# An antibody Fv against the isopropylmalate isomerase large subunit

A tyrosine on a short helix is the landmark of this site, with a strand and an acidic loop residue nearby. The target is the isopropylmalate isomerase large subunit from Lentisphaera, or possibly one domain of it. The structures here are predictions, and every verdict on binding is computed from them rather than measured.

Target: MTINFNGKAMSFDSALSIAELLAYVEVDSQRMGIALCLNLEVLPKETWDNTLLSDQDRIDLVVAAPGG

Starting Fv: VH: EVQLQQSGAELVKPGASVKLSCTASGFTISSYIIHWVKQRPEQGLEWIGRIILFTGNTKYDPKFQGKATITADTSSNSAYLQLSSLTSEDTAVYYCSRLDPRNIIDYWGQGTLVTVSA VL: DIQMTQSPSSLSASLGGKVTITCKASQDIENYLAWYQHKPGKGPRLLIHYASTLQPGIPSRFSGSGSGRDYSFSISNLEPEDIATYYCLQLYSSPTFGGGTKLEIK

This is the structural model for those sequences.
Amino acid sequence: MTINFNGKAMSFDSALSIAELLAYVEVDSQRMGIALCLNLEVLPKETWDNTLLSDQDRIDLVVAAPGG
Amino acid sequence: EVQLQQSGAELVKPGASVKLSCTASGFTISSYIIHWVKQRPEQGLEWIGRIILFTGNTKYDPKFQGKATITADTSSNSAYLQLSSLTSEDTAVYYCSRLDPRNIIDYWGQGTLVTVSA
Amino acid sequence: DIQMTQSPSSLSASLGGKVTITCKASQDIENYLAWYQHKPGKGPRLLIHYASTLQPGIPSRFSGSGSGRDYSFSISNLEPEDIATYYCLQLYSSPTFGGGTKLEIK
Repeated sequence: MTINFNGKAMSFDSALSIAELLAYVEVDSQRMGIALCLNLEVLPKETWDNTLLSDQDRIDLVVAAPGG
Repeated sequence: EVQLQQSGAELVKPGASVKLSCTASGFTISSYIIHWVKQRPEQGLEWIGRIILFTGNTKYDPKFQGKATITADTSSNSAYLQLSSLTSEDTAVYYCSRLDPRNIIDYWGQGTLVTVSA
Repeated sequence: DIQMTQSPSSLSASLGGKVTITCKASQDIENYLAWYQHKPGKGPRLLIHYASTLQPGIPSRFSGSGSGRDYSFSISNLEPEDIATYYCLQLYSSPTFGGGTKLEIK
């Protein structure tokens, strides 16, 4: 499986969820101001544990600056 | 087909440094986390540290802070362990291993023997 | 750091017999525990992950169980190829190994 995470390709031998990907690269999923798009659509945080990635998925993670 | 191939045995003098390599085949190392583990003669396994190649971030067991440096080179599909200021306590077999996203260390290299002798 | 206390440090058993090895964690590790077989000259071989899940290609005579802090690993119907050192590994936090168990077959 090959995905694109913030413009960079990653390749894995197995299926994984959005939550597993974020934990693996040490993104704090509880952080305020974090948003994620899957294939250019906003994906709500409550679905991250149960959303499996597919080959060629595009993931864009955006972190807003504090105070905004 | 997934393999981690480690560099050959090293014989080095006290006070020197050594750099060990771990080359991946059958997978792209830049997507994975690589761990390094030490085993002294007739001793158990000790975790040294790991590198998250996607971010470049490293973490070490406090016992190896200042002794070990973990790096990587994505163009050669390789990770490295550098050991500095070698003493007889560093004589050991060193393993690299792969942690996958399901939190499983599934593949290990064959080990590299480092012998520190005057 | 999480300490893993593995018992016993060595075993001697007969062919066809059964052995059991235990690991106790210094805190709850939520089944993030793996069991490895290690033979001289080779890298460790993963047998069991997540306390009880057998790796593909590993014979069913290997098994794991436990939860919380207390975990067990068993080999039934012992064969000569089972001569090795066995380790538990926790992956709840920064990895730590049990002290290992040398298995000999008499």

Antibody residues carry H: or L: for the heavy or light chain and are numbered sequentially along each. Residues without a prefix, such as that tyrosine, Y24, belong to the target. Each candidate is compared with the parent, the best design so far.

## CDR-H2 and CDR-H1 along the strand

H:F54W is predicted to weaken binding severely. The parent's phenylalanine lies against F5, K8, M10 and V25, whereas the tryptophan variant cannot be placed reliably on the target. The larger ring may not fit in these surroundings.

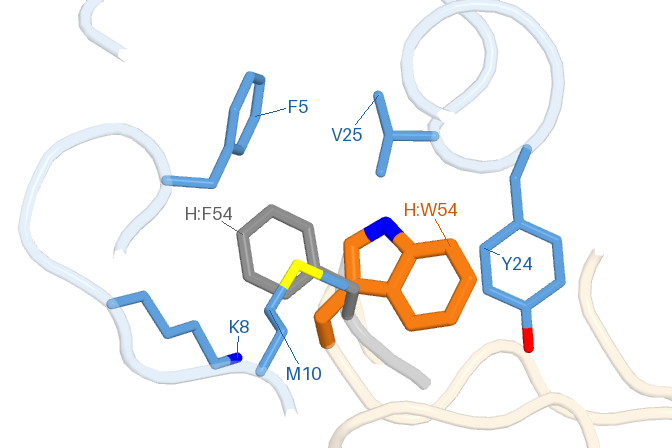
H:F54W near F5, K8, M10, Y24 and V25, with the old side chain gray, the new one orange and target residues blue. Here and below, any dashes link polar atoms that lie close in one sampled model; the description keeps to bonds found in a majority of the models.

H:S31M scores far below the parent. The serine rests against M10, S11 and F12 and hydrogen-bonds to the S11 backbone. With methionine, no dependable complex emerges, plausibly because a long side chain without a hydroxyl is a poor match so close to the strand.

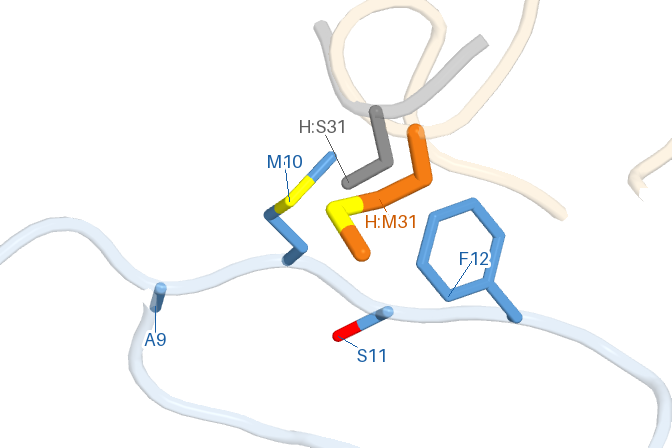
H:S31M laid onto the parent's pose beside A9, M10, S11 and F12.

## CDR-H3 and the helix

H:I33V+H:R98I+H:L99Q is predicted to be very harmful. In the parent, H:I33 leans on Y24, the backbones of H:I33 and H:L99 hydrogen-bond to it, and H:R98 forms a salt bridge with D13. The variant's placement is uncertain. Losing the charge pair is a reasonable suspect, but this candidate cannot separate the mutations.

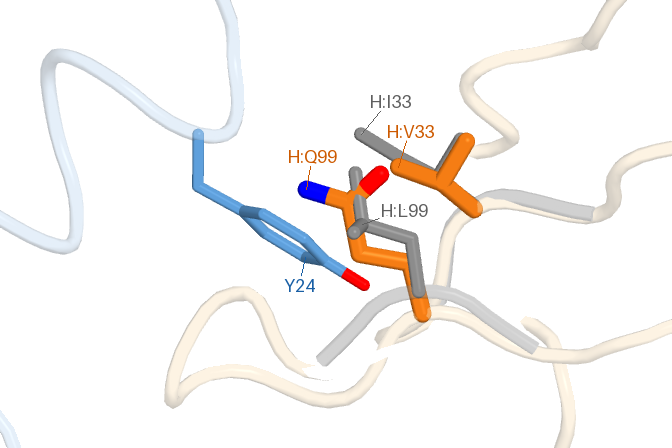
H:I33V and H:L99Q laid onto the parent's pose around Y24.

H:R102H+H:N103F is predicted to strengthen binding and becomes the parent. The arginine only grazed S14, and the asparagine had no lasting contact. Now the histidine hydrogen-bonds to the A15 backbone and the phenylalanine covers A23, whose small side chain leaves room for a ring against the helix. Either mutation, or both, could explain the gain.

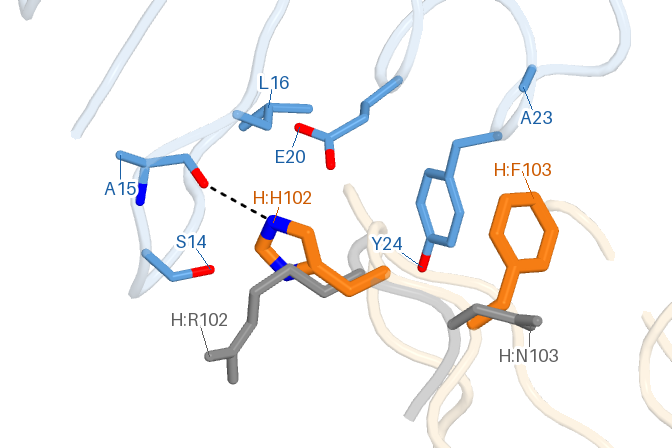
H:R102H and H:N103F with S14, A15, L16, E20, A23 and Y24.

## CDR-H2 between strand and helix

H:F54W, tried on this new parent, scores far below it. Phenylalanine here touches F5, K8 and M10. Tryptophan keeps K8 and M10 but trades F5 for Y24 and V25, while H:H102 picks up L16. The ring seems to settle toward the helix, and its new contacts apparently do not compensate.

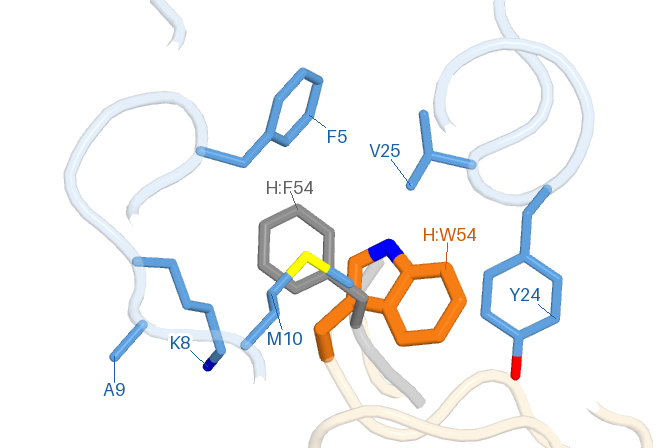
H:F54W among F5, K8, A9, M10, Y24 and V25.

With H:I52F, predicted binding strengthens, and the mutation is carried forward. Isoleucine lay against the charged E26, whereas phenylalanine reaches M10, Y24 and V25, a hydrophobic patch spanning strand and helix that should suit it well. The backbone of H:F54 also gains a hydrogen bond to K8, although H:S31 loses touch with F12.

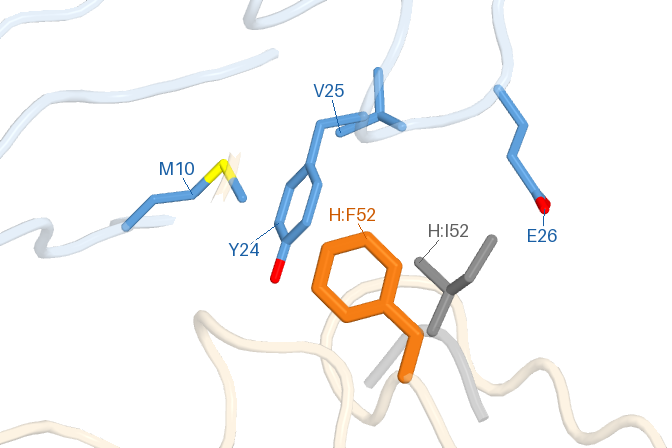
H:I52F beside M10, Y24, V25 and E26.

H:F54W+H:T55M+H:D100N scores above the parent and replaces it. Tryptophan now keeps the phenylalanine's contacts with F5, K8, M10 and V25, retains the backbone bond to K8, and adds a hydrogen bond to the A9 backbone. Methionine lies along V25 and E26, where threonine only brushed V25. H:N100 skims Y24 just as the aspartate did, and H:H102 gains a hydrogen bond to S14.

Tryptophan was predicted to be very harmful in the earlier parents, so context appears to matter. Perhaps H:F52, by occupying the space beside Y24, keeps the indole facing the strand. H:M55 could also contribute, and no single mutation can be credited.

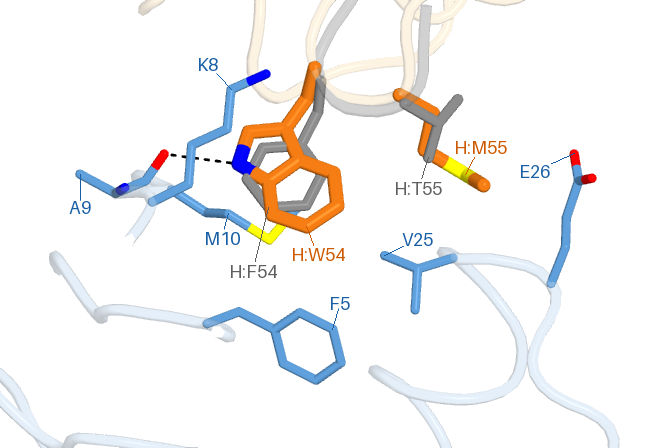
H:F54W and H:T55M with F5, K8, A9, M10, V25 and E26.

H:W54Y+H:L99I is predicted to weaken binding sharply. Tyrosine hydrogen-bonds to the backbones of F5 and K8 but gives up V25 and the A9 bond. H:I99 preserves the backbone bond to Y24, while H:M55 lets go of E26 and H:H102 loses its bond to S14. The new polar contacts may not repay the lost hydrophobic cover, though the isoleucine could share the blame.

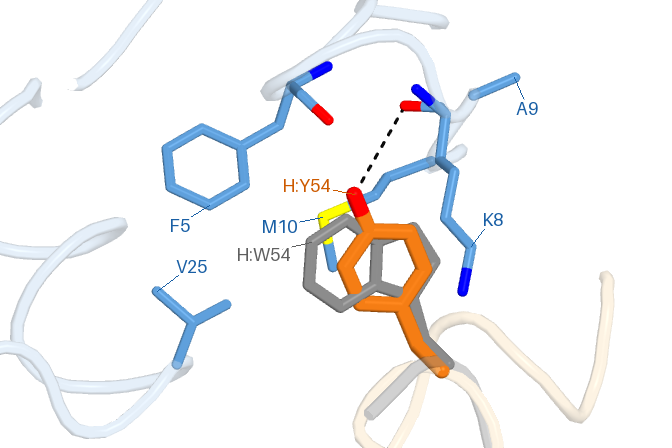
H:W54Y near F5, K8, A9, M10 and V25.

## The light chain and the surroundings of Y24 and E26

L:S94L scores level with the parent, which stays in place. Neither serine nor leucine at this CDR-L3 position makes sustained contact with the target, so the extra hydrophobic surface has nothing to bury against.

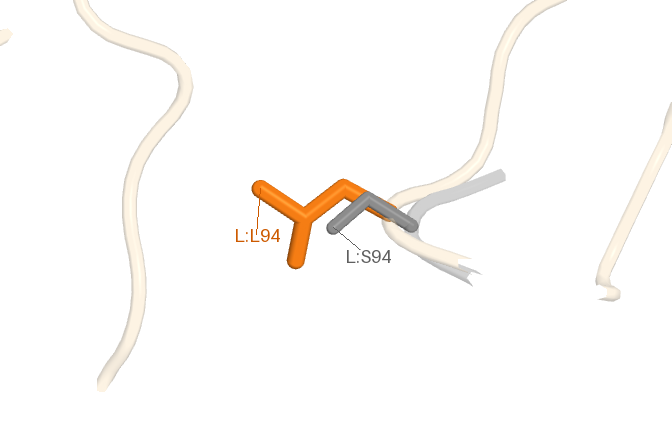
L:S94L, with no target residue close enough to draw.

H:I33V is predicted to be harmless, but is not kept. Valine still touches Y24 and makes the same backbone hydrogen bond, so isoleucine's extra carbon seems dispensable. Nearby, a backbone bond to Y24 passes from H:L99 to H:S31, and H:F52 loses V25.

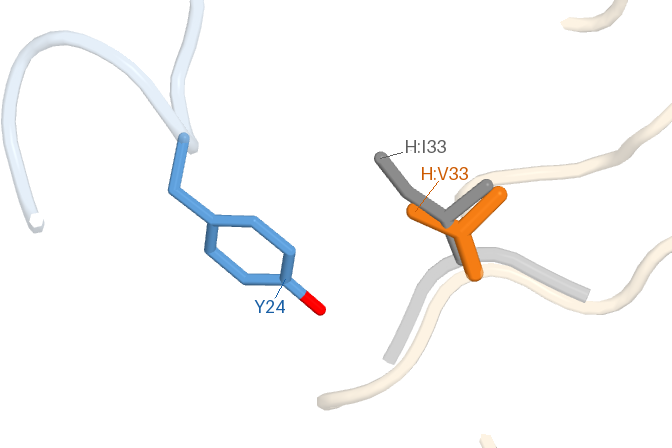
H:I33V next to Y24.

For H:F52V, the prediction is much weaker binding. Valine abandons M10, Y24 and V25 and sits against E26, like the original isoleucine. H:W54 loses its hydrogen bonds to K8 and A9, and H:M55 loses V25. This supports the idea that the ring at H:52 both fills the patch and positions the rest of the loop.

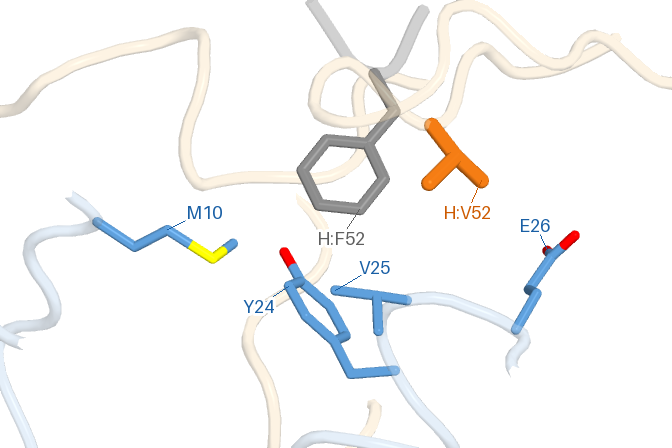
H:F52V with M10, Y24, V25 and E26.

H:F52L+H:P101S falls far below the parent. It removes that same ring along with the CDR-H3 proline that nestles among F12, L16 and Y24, and the model finds no convincing way to dock the result. Serine is polar and more flexible than proline, so it probably suits that cluster poorly, but the leucine alone might account for the loss.

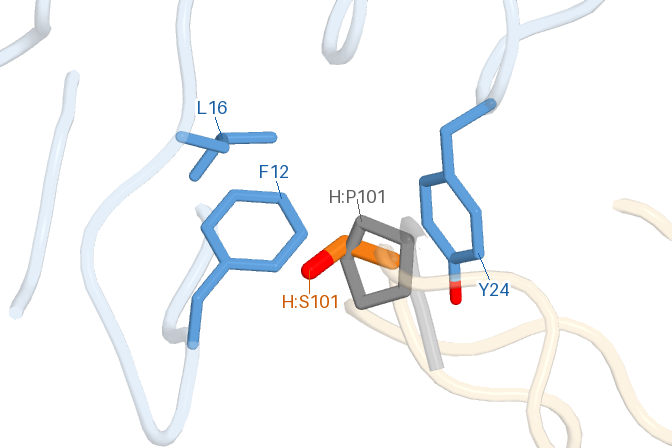
H:P101S beside F12, L16 and Y24.

H:N57Q leaves predicted binding about unchanged and is not adopted. The longer glutamine hydrogen-bonds to E26, which asparagine hardly reached, and a backbone bond to Y24 again moves from H:L99 to H:S31. A hydrogen bond at the rim may add little because water is an equally good partner.

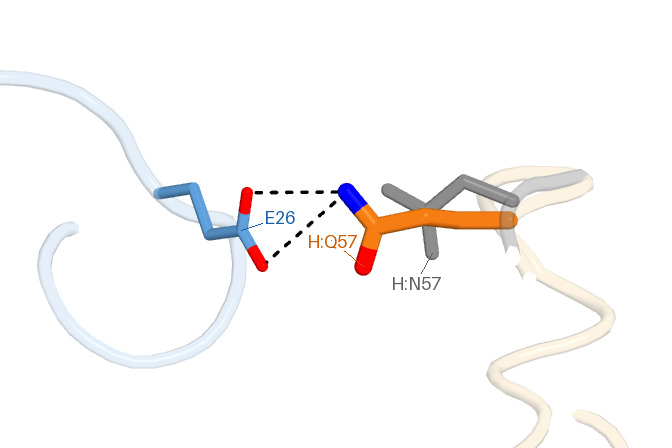
H:N57Q beside E26.

## CDR-H3 and its neighbors, from the D13 loop to the helix

H:W54H+H:P101F+H:F103G is predicted to be very harmful. It shrinks the ring that covers F5, K8, M10 and V25, puts a bulky one in proline's place among F12, L16 and Y24, and removes the side chain lying over A23 and Y24. Without a trustworthy structure of the complex, the damage cannot be divided among them.

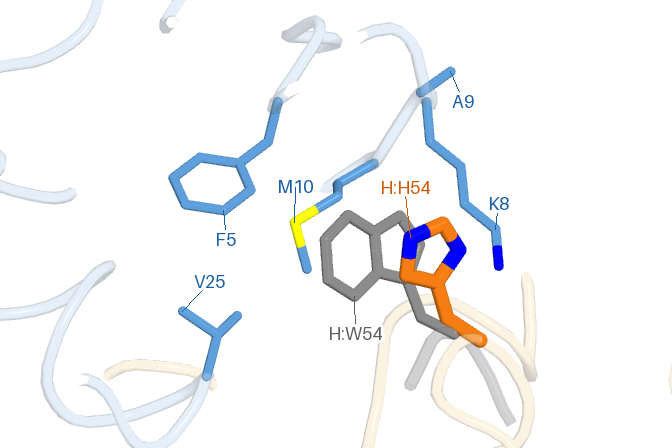
H:W54H laid onto the parent's pose near F5, K8, A9, M10 and V25.

H:R98S scores far below the parent. Serine has neither the charge nor the reach to replace the salt bridge with D13, and the Fv no longer docks with any certainty. As a lone mutation, it shows the arginine matters to the prediction, probably through that bridge, though it may also support the loop's shape.

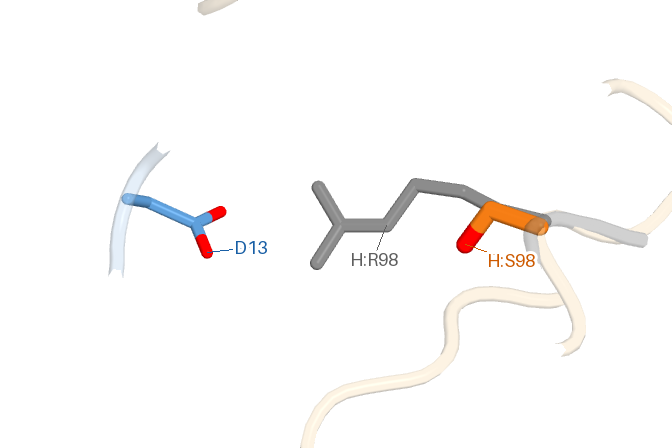
H:R98S laid onto the parent's pose near D13.

H:L99I+H:F103Y is predicted to weaken binding. Isoleucine keeps the backbone bond to Y24, and tyrosine keeps the phenylalanine's contact with Y24 but loses A23. The H:H102 bond to S14 disappears, as in the earlier candidate containing H:L99I. Branching near the backbone may disturb CDR-H3, or the added hydroxyl may displace the ring.

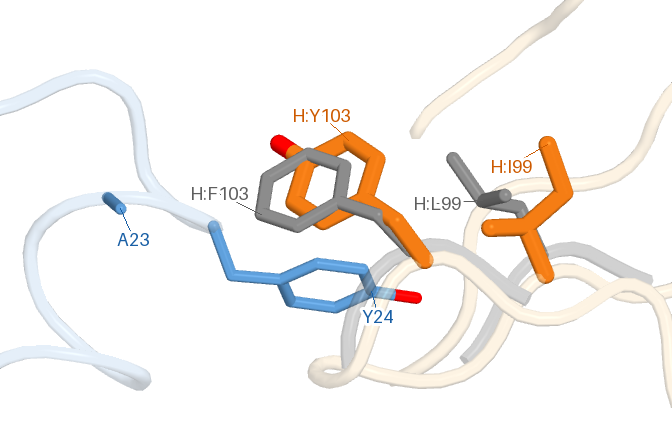
H:F103Y and H:L99I with A23 and Y24.

H:Y32R+H:I33V+H:H102K scores well below the parent, a large drop. Arginine forms a salt bridge with D13, but gives up tyrosine's contact with F12 and its hydrogen bonds to the D13 side chain and backbone. Lysine keeps the A15 backbone bond, touches L16 and turns the hydrogen bond with E20 into a salt bridge, while losing S14. Valine holds on to Y24, but H:F52 loses M10 and H:M55 loses E26.

Since H:I33V alone was predicted to be harmless, the new charges are the likelier culprits. Exposed salt bridges may not make up for closely fitted rings.

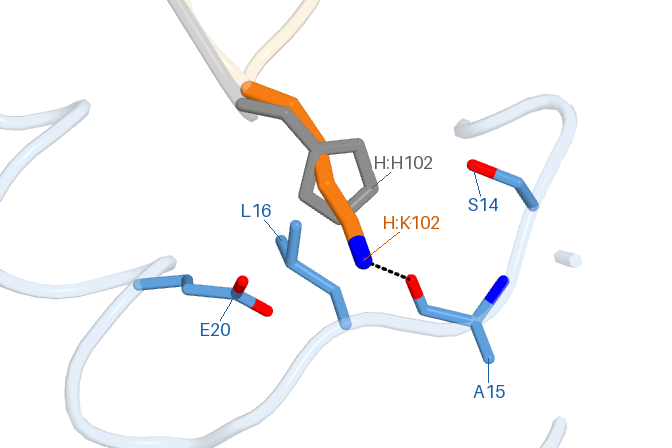
H:H102K among S14, A15, L16 and E20.

## What this target wants

The best design carries H:I52F+H:F54W+H:T55M+H:D100N+H:R102H+H:N103F. It scores far above the starting Fv, and its interface is predicted with confidence.

Final Fv: VH: EVQLQQSGAELVKPGASVKLSCTASGFTISSYIIHWVKQRPEQGLEWIGRIFLWMGNTKYDPKFQGKATITADTSSNSAYLQLSSLTSEDTAVYYCSRLNPHFIIDYWGQGTLVTVSA VL: DIQMTQSPSSLSASLGGKVTITCKASQDIENYLAWYQHKPGKGPRLLIHYASTLQPGIPSRFSGSGSGRDYSFSISNLEPEDIATYYCLQLYSSPTFGGGTKLEIK

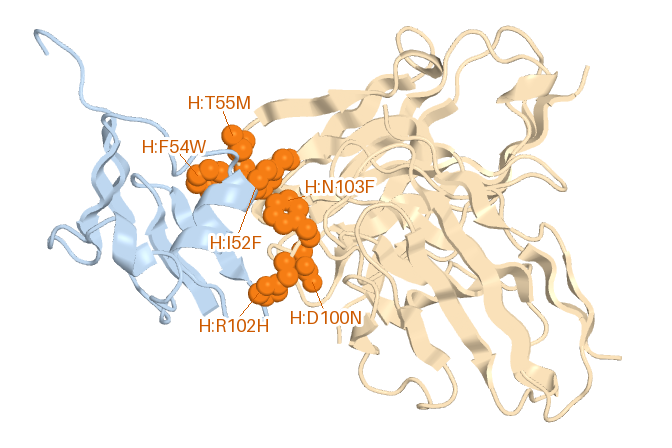
The final complex, with the target pale blue, the binder pale orange and side chains that differ from the start as orange spheres.

The predictions favor a heavy-chain interface that surrounds Y24 with hydrophobic side chains and backbone hydrogen bonds. The clearest preferences are phenylalanine at H:52 over M10, Y24 and V25, arginine at H:98 opposite D13, and a small polar residue, serine, at H:31 against the strand. Tryptophan at H:54 is favored only in the company of H:F52, with H:M55 and H:N100 also present.

With less certainty, because they were changed only in combinations, the predictions favor H:Y32 by F12 and D13, H:L99 beside Y24, H:P101 in the F12 and L16 cluster, H:H102 by S14, A15 and E20, and H:F103 over the helix. H:R50 pairs with E26 but is untested. H:33, H:57 and L:94 tolerate the substitutions tried.

Avoid shrinking H:52, putting a long hydrophobic side chain at H:31, or removing the charge at H:98. Be wary, too, of trading a well-seated ring for extra hydrogen bonds or salt bridges, since the candidates that do so are predicted to bind more weakly.